The target is the UPF0102 protein Clole_2293, from Eubacteriales: MSFTPKREGISNKRLLGTQYELLAIAYLEAKHYTILEHSYRCRFGEIDIIAKDDEYIVFVEVKYRKRVDYGYPREAVDYKKRQHILRTAMYYLRTKIGYEVASRFDVIEILETSITHLEAAF

Our starting binder is a nanobody, numbered sequentially rather than by an antibody scheme: QLQLVESGGGLVQPGGSLRLSCAASGFTFSESFMAWVRQPHGKGLEYIATIIADGSVKYYSDSVKGRFTISRDNAKNTLYLQMNSLKPEDTAMYYCARLTFEGRGVKYYKGQGTQVTVSS

Computed backbone of the complex, before any changes:
């Protein structure tokens, strides 16, 4: 049973999604990543978290697995979503970084009290 | 104005228990992502537990998993940390923290803390 109040969704982000992004951010900061952006958006798509891990720019997709899915194998980010993330990342690298830099794409899966961090997941 | 007031710290023997409380005001507690962080003397801040707004999802650092329990009472605007099986390395100043997005970053708001000392 959720006690989180729902707001008008048109102009505001879902409160629950924001909470999972904050959880992922706290996890990454505990592993000494530097958070560069959250909910980065451009005309090509959206990236949940952009962070730095040593010399890598890390593009992070945050996934929440529903309780009904508990015990199933982890699902990959689907092809269409991967293409949007890749285009958005290239736009970020070109416009905000402007030089060649190592990068990778990570997934953070949250299942109730567990976090699984899949480095270089695609 | 935002206030976070921690209480419940003290001196306890190894193996003992303490329950920390954090009274919150000046913001919508029931919609806020909350955490407990600690700072051992002369060291940096360490995340130890986090909890989402409705309390349904919690995360613990490896150093406290299985010994500490974070909880919240949104009707009382209070965050809790139950600390069991305390060890000398748990000695630290404990802070209640609210995390929010501000612009492109995350902002931490913490109280003044409550001291926990675990010593034989």
């Amino acid at each position: 049973m959720s006690f989180t109040p729902k707001r008008e969704g048109i102009s505001n982000k879902r409160l629950l999604g924001t909470q999972y992004e904050l959880l992922a951010i706290a996890y990454l900061e505990a592993k000494h990543y530097t958070i560069l952006e959250h909910s980065y958006r451009c005309r090509f798509g959206e990236i949940d978290i952009i962070a730095k891990d040593d010399e890598y720019i890390v593009f992070v997709e945050v996934k929440y697995r529903k309780r009904v899915d508990y015990g199933y194998p982890r699902e990959a980010v689907d092809y269409k979503k991967r293409q949007h993330i890749l285009r958005t990342a290239m736009y970020y690298l070109r416009t905000k970084i402007g030089y060649e830099v190592a990068s990778r794409f990570d997934v953070i899966e949250i299942l109730e009290t567990s976090i699984t961090h899949l480095e270089a997941a695609f | 104005q935002l206030q976070l007031v921690e209480s419940g710290g003290g001196l306890v023997q190894p193996g003992g228990s303490l329950r920390l409380s954090c009274a919150a005001s000046g913001f919508t507690f029931s919609e806020s992502f909350m955490a407990w962080v600690r700072q051992p003397h002369g060291k940096g801040l360490e995340y130890i537990a986090t909890i989402i707004a409705d309390g349904s999802v919690k995360y613990y650092s490896d150093s406290v998993k299985g010994r500490f329990t974070i909880s919240r009472d949104n009707a009382k605007n209070t965050l809790y940390l139950q600390m069991n099986s305390l060890k000398p390395e748990d000695t630290a100043m404990y802070y209640c923290a609210r995390l929010t997005f501000e612009g492109r970053g995350v902002k931490y708001y913490k109280g003044q803390g409550t001291q926990v000392t675990v010593s034989s």

The site centres on a target helix spanning Leu15 to Lys31, where nonpolar Leu22, Leu23 and Ala26 lie between polar Gln19 and Glu29. Target His38 on a strand and Glu112 in a loop extend this surface.

Nothing here is measured; every structure and outcome is a prediction. Each variant makes swaps in the best binder so far, which we'll call the parent sequence.

## Variant 1

V57A with F101L: a better binder, by prediction. Binder Ala57 still touches target Tyr20 and Glu112, while Leu101 keeps all the ring's partners except target Ile25. Binder Lys58 gains a hydrogen bond to target Glu112, backbone to backbone, perhaps reflecting a closer fit. Both swaps go forward, though we can't separate their effects.

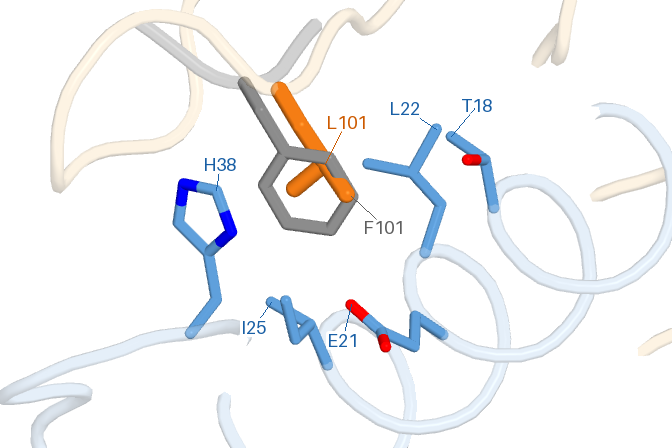
F101L beside target Thr18, Glu21, Leu22, Ile25 and His38, with the old side chain gray, the new orange and the target blue. The close-ups each come from a single predicted structure, whose polar contacts are dashed; the text goes by what most predictions agree on, which may be fewer bonds.

## Variant 2

Against the target, the V106I and Y108R variant is predicted to perform on par with the parent sequence. Binder Tyr108, by now without a steady partner, becomes an arginine that forms a salt bridge with target Glu29. But binder Tyr47 loses that glutamate, and position 106 loses target Leu22. Gains and losses may cancel, and we keep neither swap.

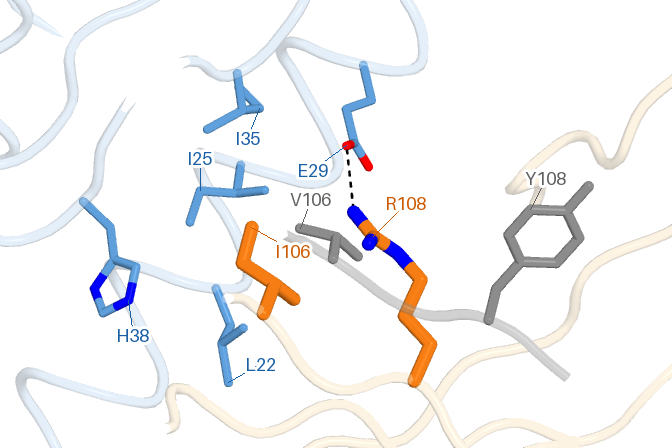
V106I and Y108R near target Leu22, Ile25 and Glu29.

## Variant 3

Now F33H and K58R modify the binder, and its predicted affinity falls sharply. In the parent sequence, Phe33 rests against target Gln19, Leu22 and Leu23, and Lys58 against target Thr113. Polar histidine may suit those leucines poorly, but the variant can't be placed reliably enough to check.

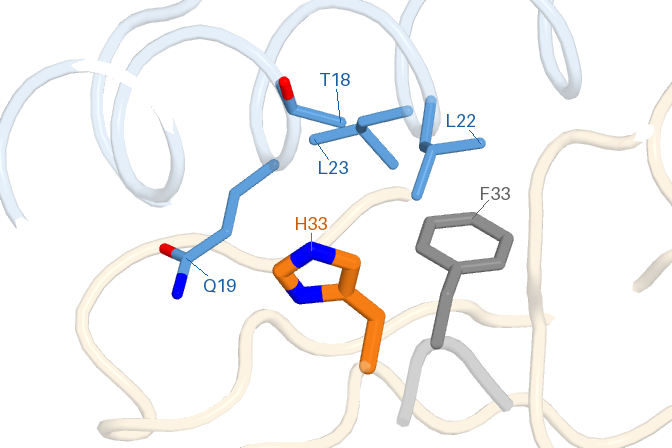
F33H with target Gln19, Leu22 and Leu23.

## Variant 4

Give the binder T100A and Y108R, and we expect it to bind better. Binder Arg108 again pairs with target Glu29, but this time Tyr47 keeps its hold there and adds target Ala30. Binder position 100 only grazes target Leu22 before and after, so its contacts don't explain the difference from variant 2. Both swaps join the parent sequence.

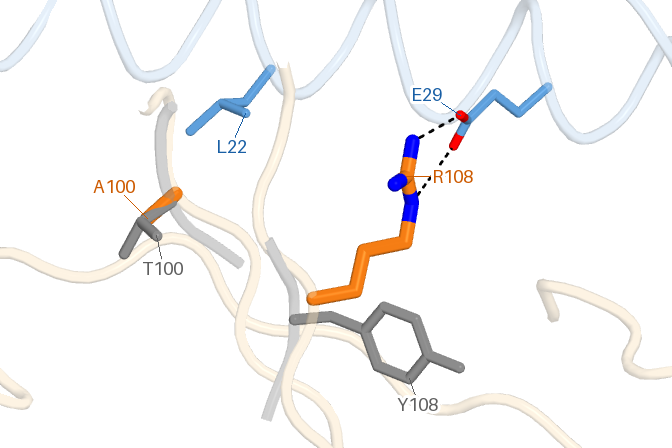
T100A and Y108R beside target Leu22 and Glu29.

## Variant 5

I52L with L101T: a worse binder, as modelled. Binder position 52 keeps target Gln19, Tyr20 and Leu23, but position 101 loses target Glu21. Threonine, shorter and more polar than leucine, may cover this patch less well.

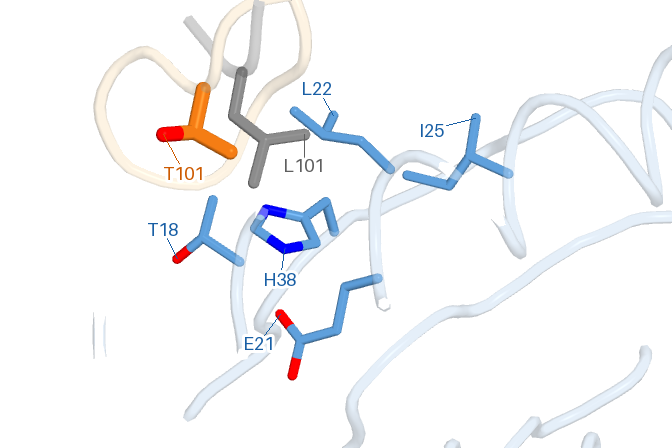
L101T among target Thr18, Glu21, Leu22 and His38.

## Variant 6

The E31L and R108Q variant performs far worse than the parent sequence in the prediction. Binder position 31 retains its contact with target Leu15 and its backbone bond to Gln19. Neutral glutamine at binder position 108, however, gives up the salt bridge to target Glu29. That is the likelier cause, although neither swap is tested alone.

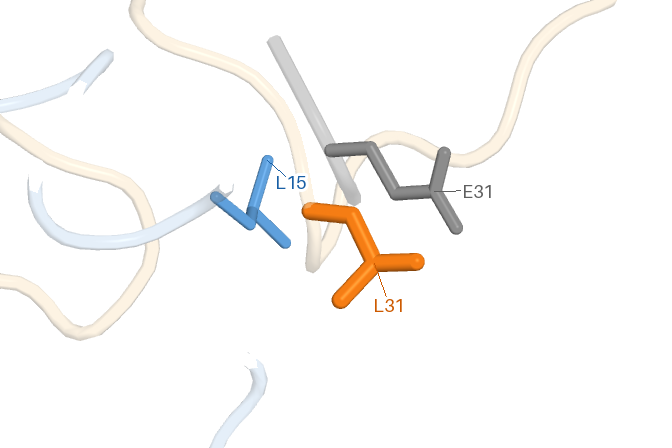
E31L next to target Leu15.

## Variant 7

With R104K and G105D, the binder's computed affinity rises. Its position 104 trades a salt bridge with target Glu37 for a backbone hydrogen bond to target His38, a bond that position 105 loses. Elsewhere, binder Asp62 pairs with target Lys31 and binder Leu99 meets target Leu22. These gains may outweigh having Lys104 near another positive charge, target Lys96. We carry both swaps forward.

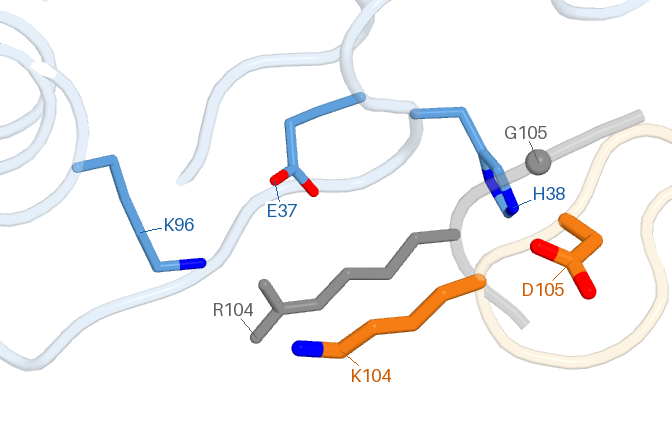
R104K and G105D with target Glu37, His38 and Lys96.

## Variant 8

If the binder is given A53S and A57Y, it is expected to bind worse. Its Ser53 holds target Gln19 as alanine does, and its Tyr57 adds target Thr113. Yet binder Ile52 loses target Leu23, and binder Asp62 loses its salt bridge. The added bulk may shift the rest of the interface.

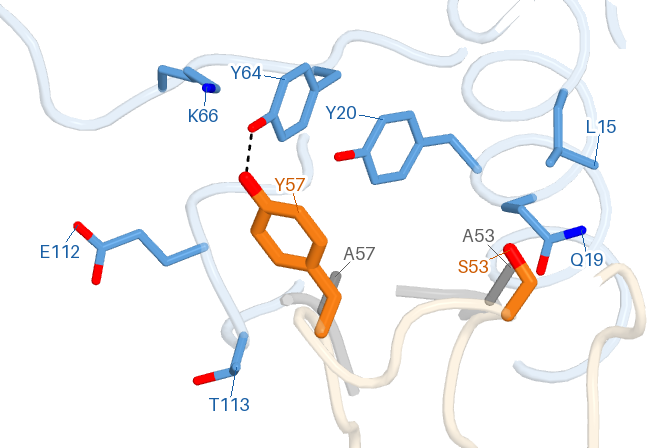
A53S and A57Y near target Gln19, Tyr20, Glu112 and Thr113.

## Variant 9

F33Y with A57S: a much weaker predicted binder. Its Ser57 adds hydrogen bonds to target Tyr20 and Glu112. Meanwhile, binder position 33 exchanges target Ala26 for Gln19, and binder Tyr47 loses its bond to target Glu29. Perhaps the ring's new hydroxyl is hard to accommodate beside the target's leucines.

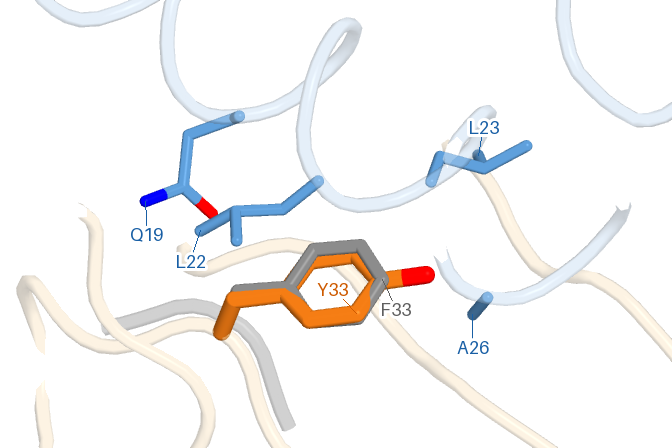
F33Y against target Gln19, Leu22, Leu23 and Ala26.

## Variant 10

Against the target, the A53N and L101K variant is computed to fall far below the parent sequence. Binder position 53 loses target Gln19, backbone bond included. Binder Lys101 bonds to target Ser39 but leaves Glu21 and Leu22. Either a larger residue at 53 or a charge at 101 could be responsible.

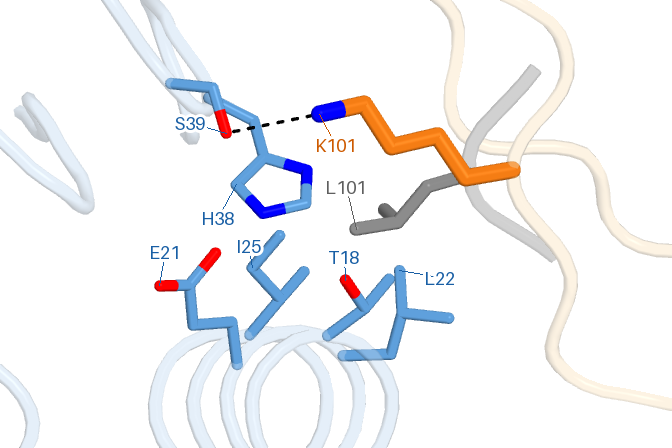
L101K with target Glu21, Leu22, His38 and Ser39.

## Variant 11

Next come T50F and L101V, and modelled affinity falls. Binder Phe50 lies against target Leu23 and Ala26, which threonine hardly reaches. But binder Val101 loses target Glu21, and binder Tyr47 loses target Ala26. Valine may be too short, or the new ring may displace its neighbours.

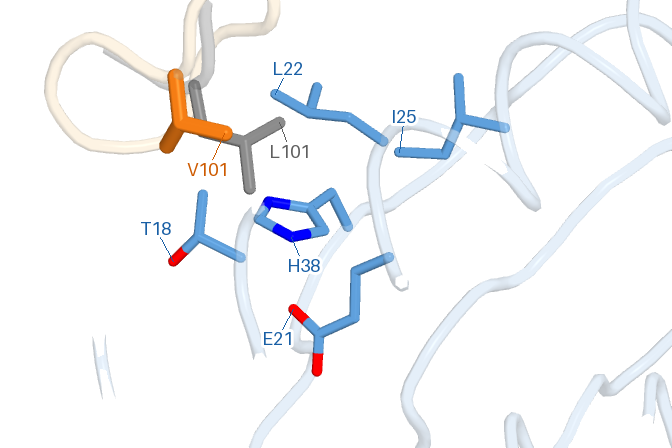
L101V beside target Thr18, Glu21, Leu22 and His38.

## Variant 12

Give the binder E31S and A53N, and it is predicted to bind far worse. In the parent sequence, both positions make backbone bonds to target Gln19. The variant has no dependable placement, so its contacts are unknown. Sharing A53N with variant 10 hints that room there is limited.

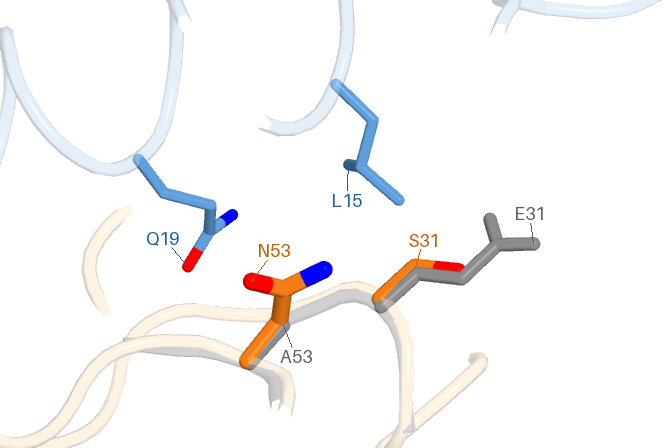
E31S and A53N laid onto the parent sequence's pose, near target Leu15 and Gln19.

## Variant 13

F33W with K104Q: a far worse binder, by computation. Binder Phe33 normally covers target Leu22, Leu23 and Ala26, while Lys104 bonds to target His38. Tryptophan may be too large to lie against the helix, but without a trustworthy model of this complex, that remains a guess.

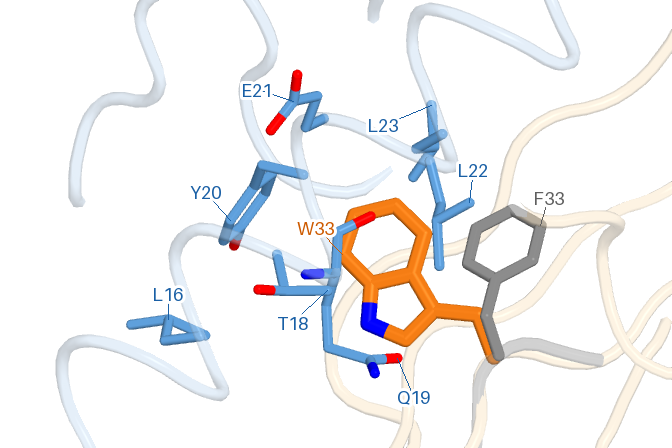
F33W overlaid on the parent sequence's pose, with target Gln19, Leu22 and Leu23.

## Variant 14

The L101F and K104R variant roughly matches the parent sequence in predicted binding. These restored binder residues regain target Ile25 and Glu37 respectively, while binder Leu99 and Val106 lose their contacts. The parent sequence stays.

Notice that only G105D separates this design from variant 4. That points to the aspartate as the useful swap in variant 7, though its faint contact with target His38 doesn't tell us why.

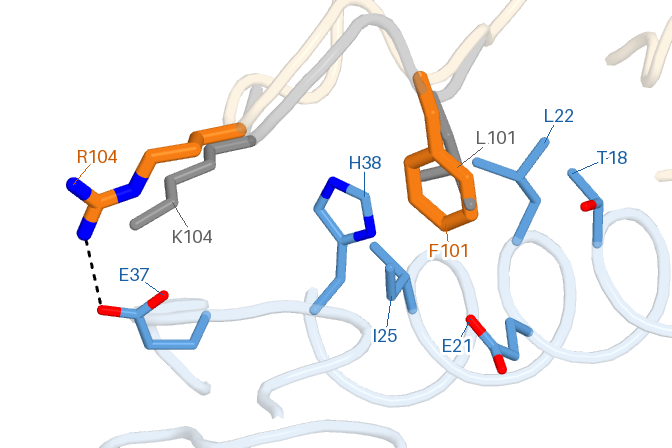
L101F and K104R near target Leu22, Ile25, Glu37 and His38.

## Variant 15

With Y59L and L101D, predicted affinity drops steeply. Binder position 59 trades target Ala30 for Leu23. Binder Asp101 bonds to target His38 but loses Glu21 and Leu22. A short acid plausibly fits badly beside a glutamate and a leucine, though Y59L may contribute.

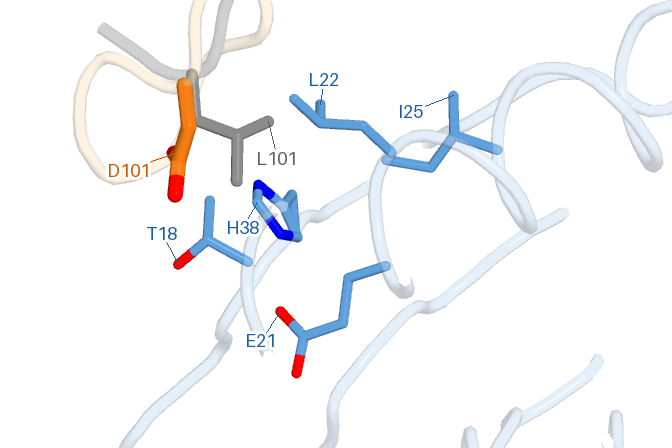
L101D among target Thr18, Glu21, Leu22 and His38.

## Variant 16

If the binder receives L101K and D105S, we expect much weaker binding. Its Lys101 again exchanges target Glu21 and Leu22 for Ser39, and its Ser105 finds no steady partner. Every variant with a charge at 101 has fared badly, which suggests a need for nonpolar contact. Losing binder Asp105 may also matter.

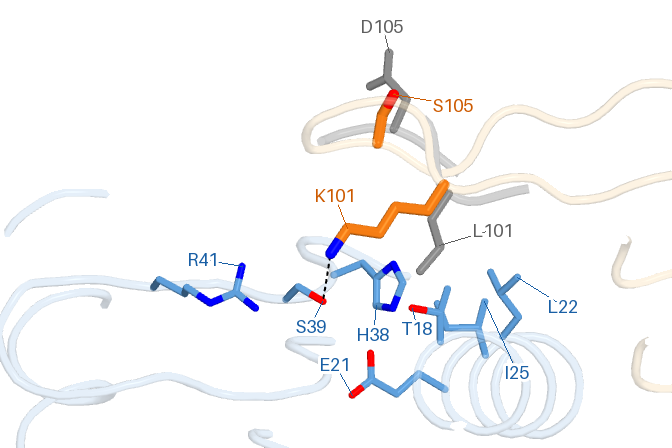
L101K and D105S beside target Glu21, Leu22, His38 and Ser39.

## Variant 17

G103S with R108L: a far poorer predicted binder, whose position on the target is uncertain. Leucine cannot replace the salt bridge from binder Arg108 to target Glu29. Serine might also strain the backbone where binder Gly103 bonds to target His38, but we have no new contacts to judge by.

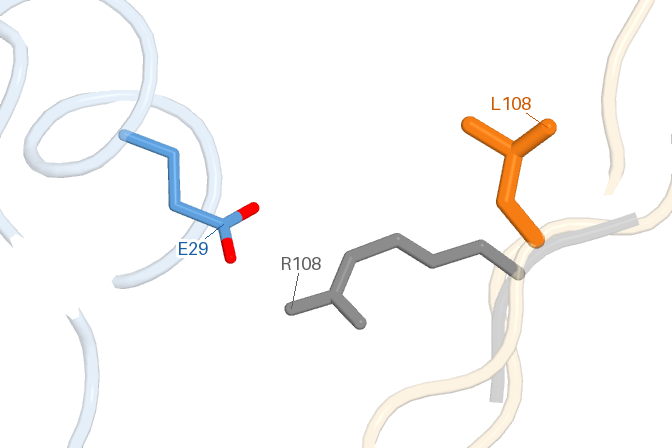
R108L next to target Glu29.

## What this target wants

The best design overall is variant 7, carrying V57A, T100A, F101L, R104K, G105D and Y108R. Its interface is modelled with confidence, and it is predicted to bind far better than the start.

Here is its sequence: QLQLVESGGGLVQPGGSLRLSCAASGFTFSESFMAWVRQPHGKGLEYIATIIADGSAKYYSDSVKGRFTISRDNAKNTLYLQMNSLKPEDTAMYYCARLALEGKDVKRYKGQGTQVTVSS

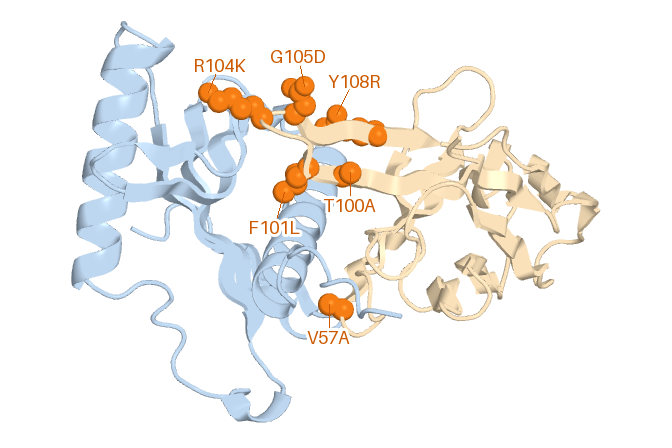
The final complex, with the target pale blue, the binder pale orange and side chains that differ from the start as orange spheres.

Because the swaps come in pairs, our lessons about single positions are inferences. Along the target helix, the predictions favor a nonpolar binder surface: phenylalanine at 33 over target Leu22 and Leu23, and leucine or phenylalanine at 101, reaching target Glu21 and Leu22. Binder Tyr47 and Tyr59 extend that surface, and both Tyr47 and Arg108 engage target Glu29.

Around this core, they favor backbone hydrogen bonds to target Gln19, His38 and Glu112, with the binder keeping small residues at 53, 57 and 103, lysine or arginine at 104, and aspartate at 105.

They argue against larger or more polar rings at 33, short or charged side chains at 101, added bulk at 53 and 57, and removing the charge at 108. A new contact is worth little if the surrounding ones are lost in making it.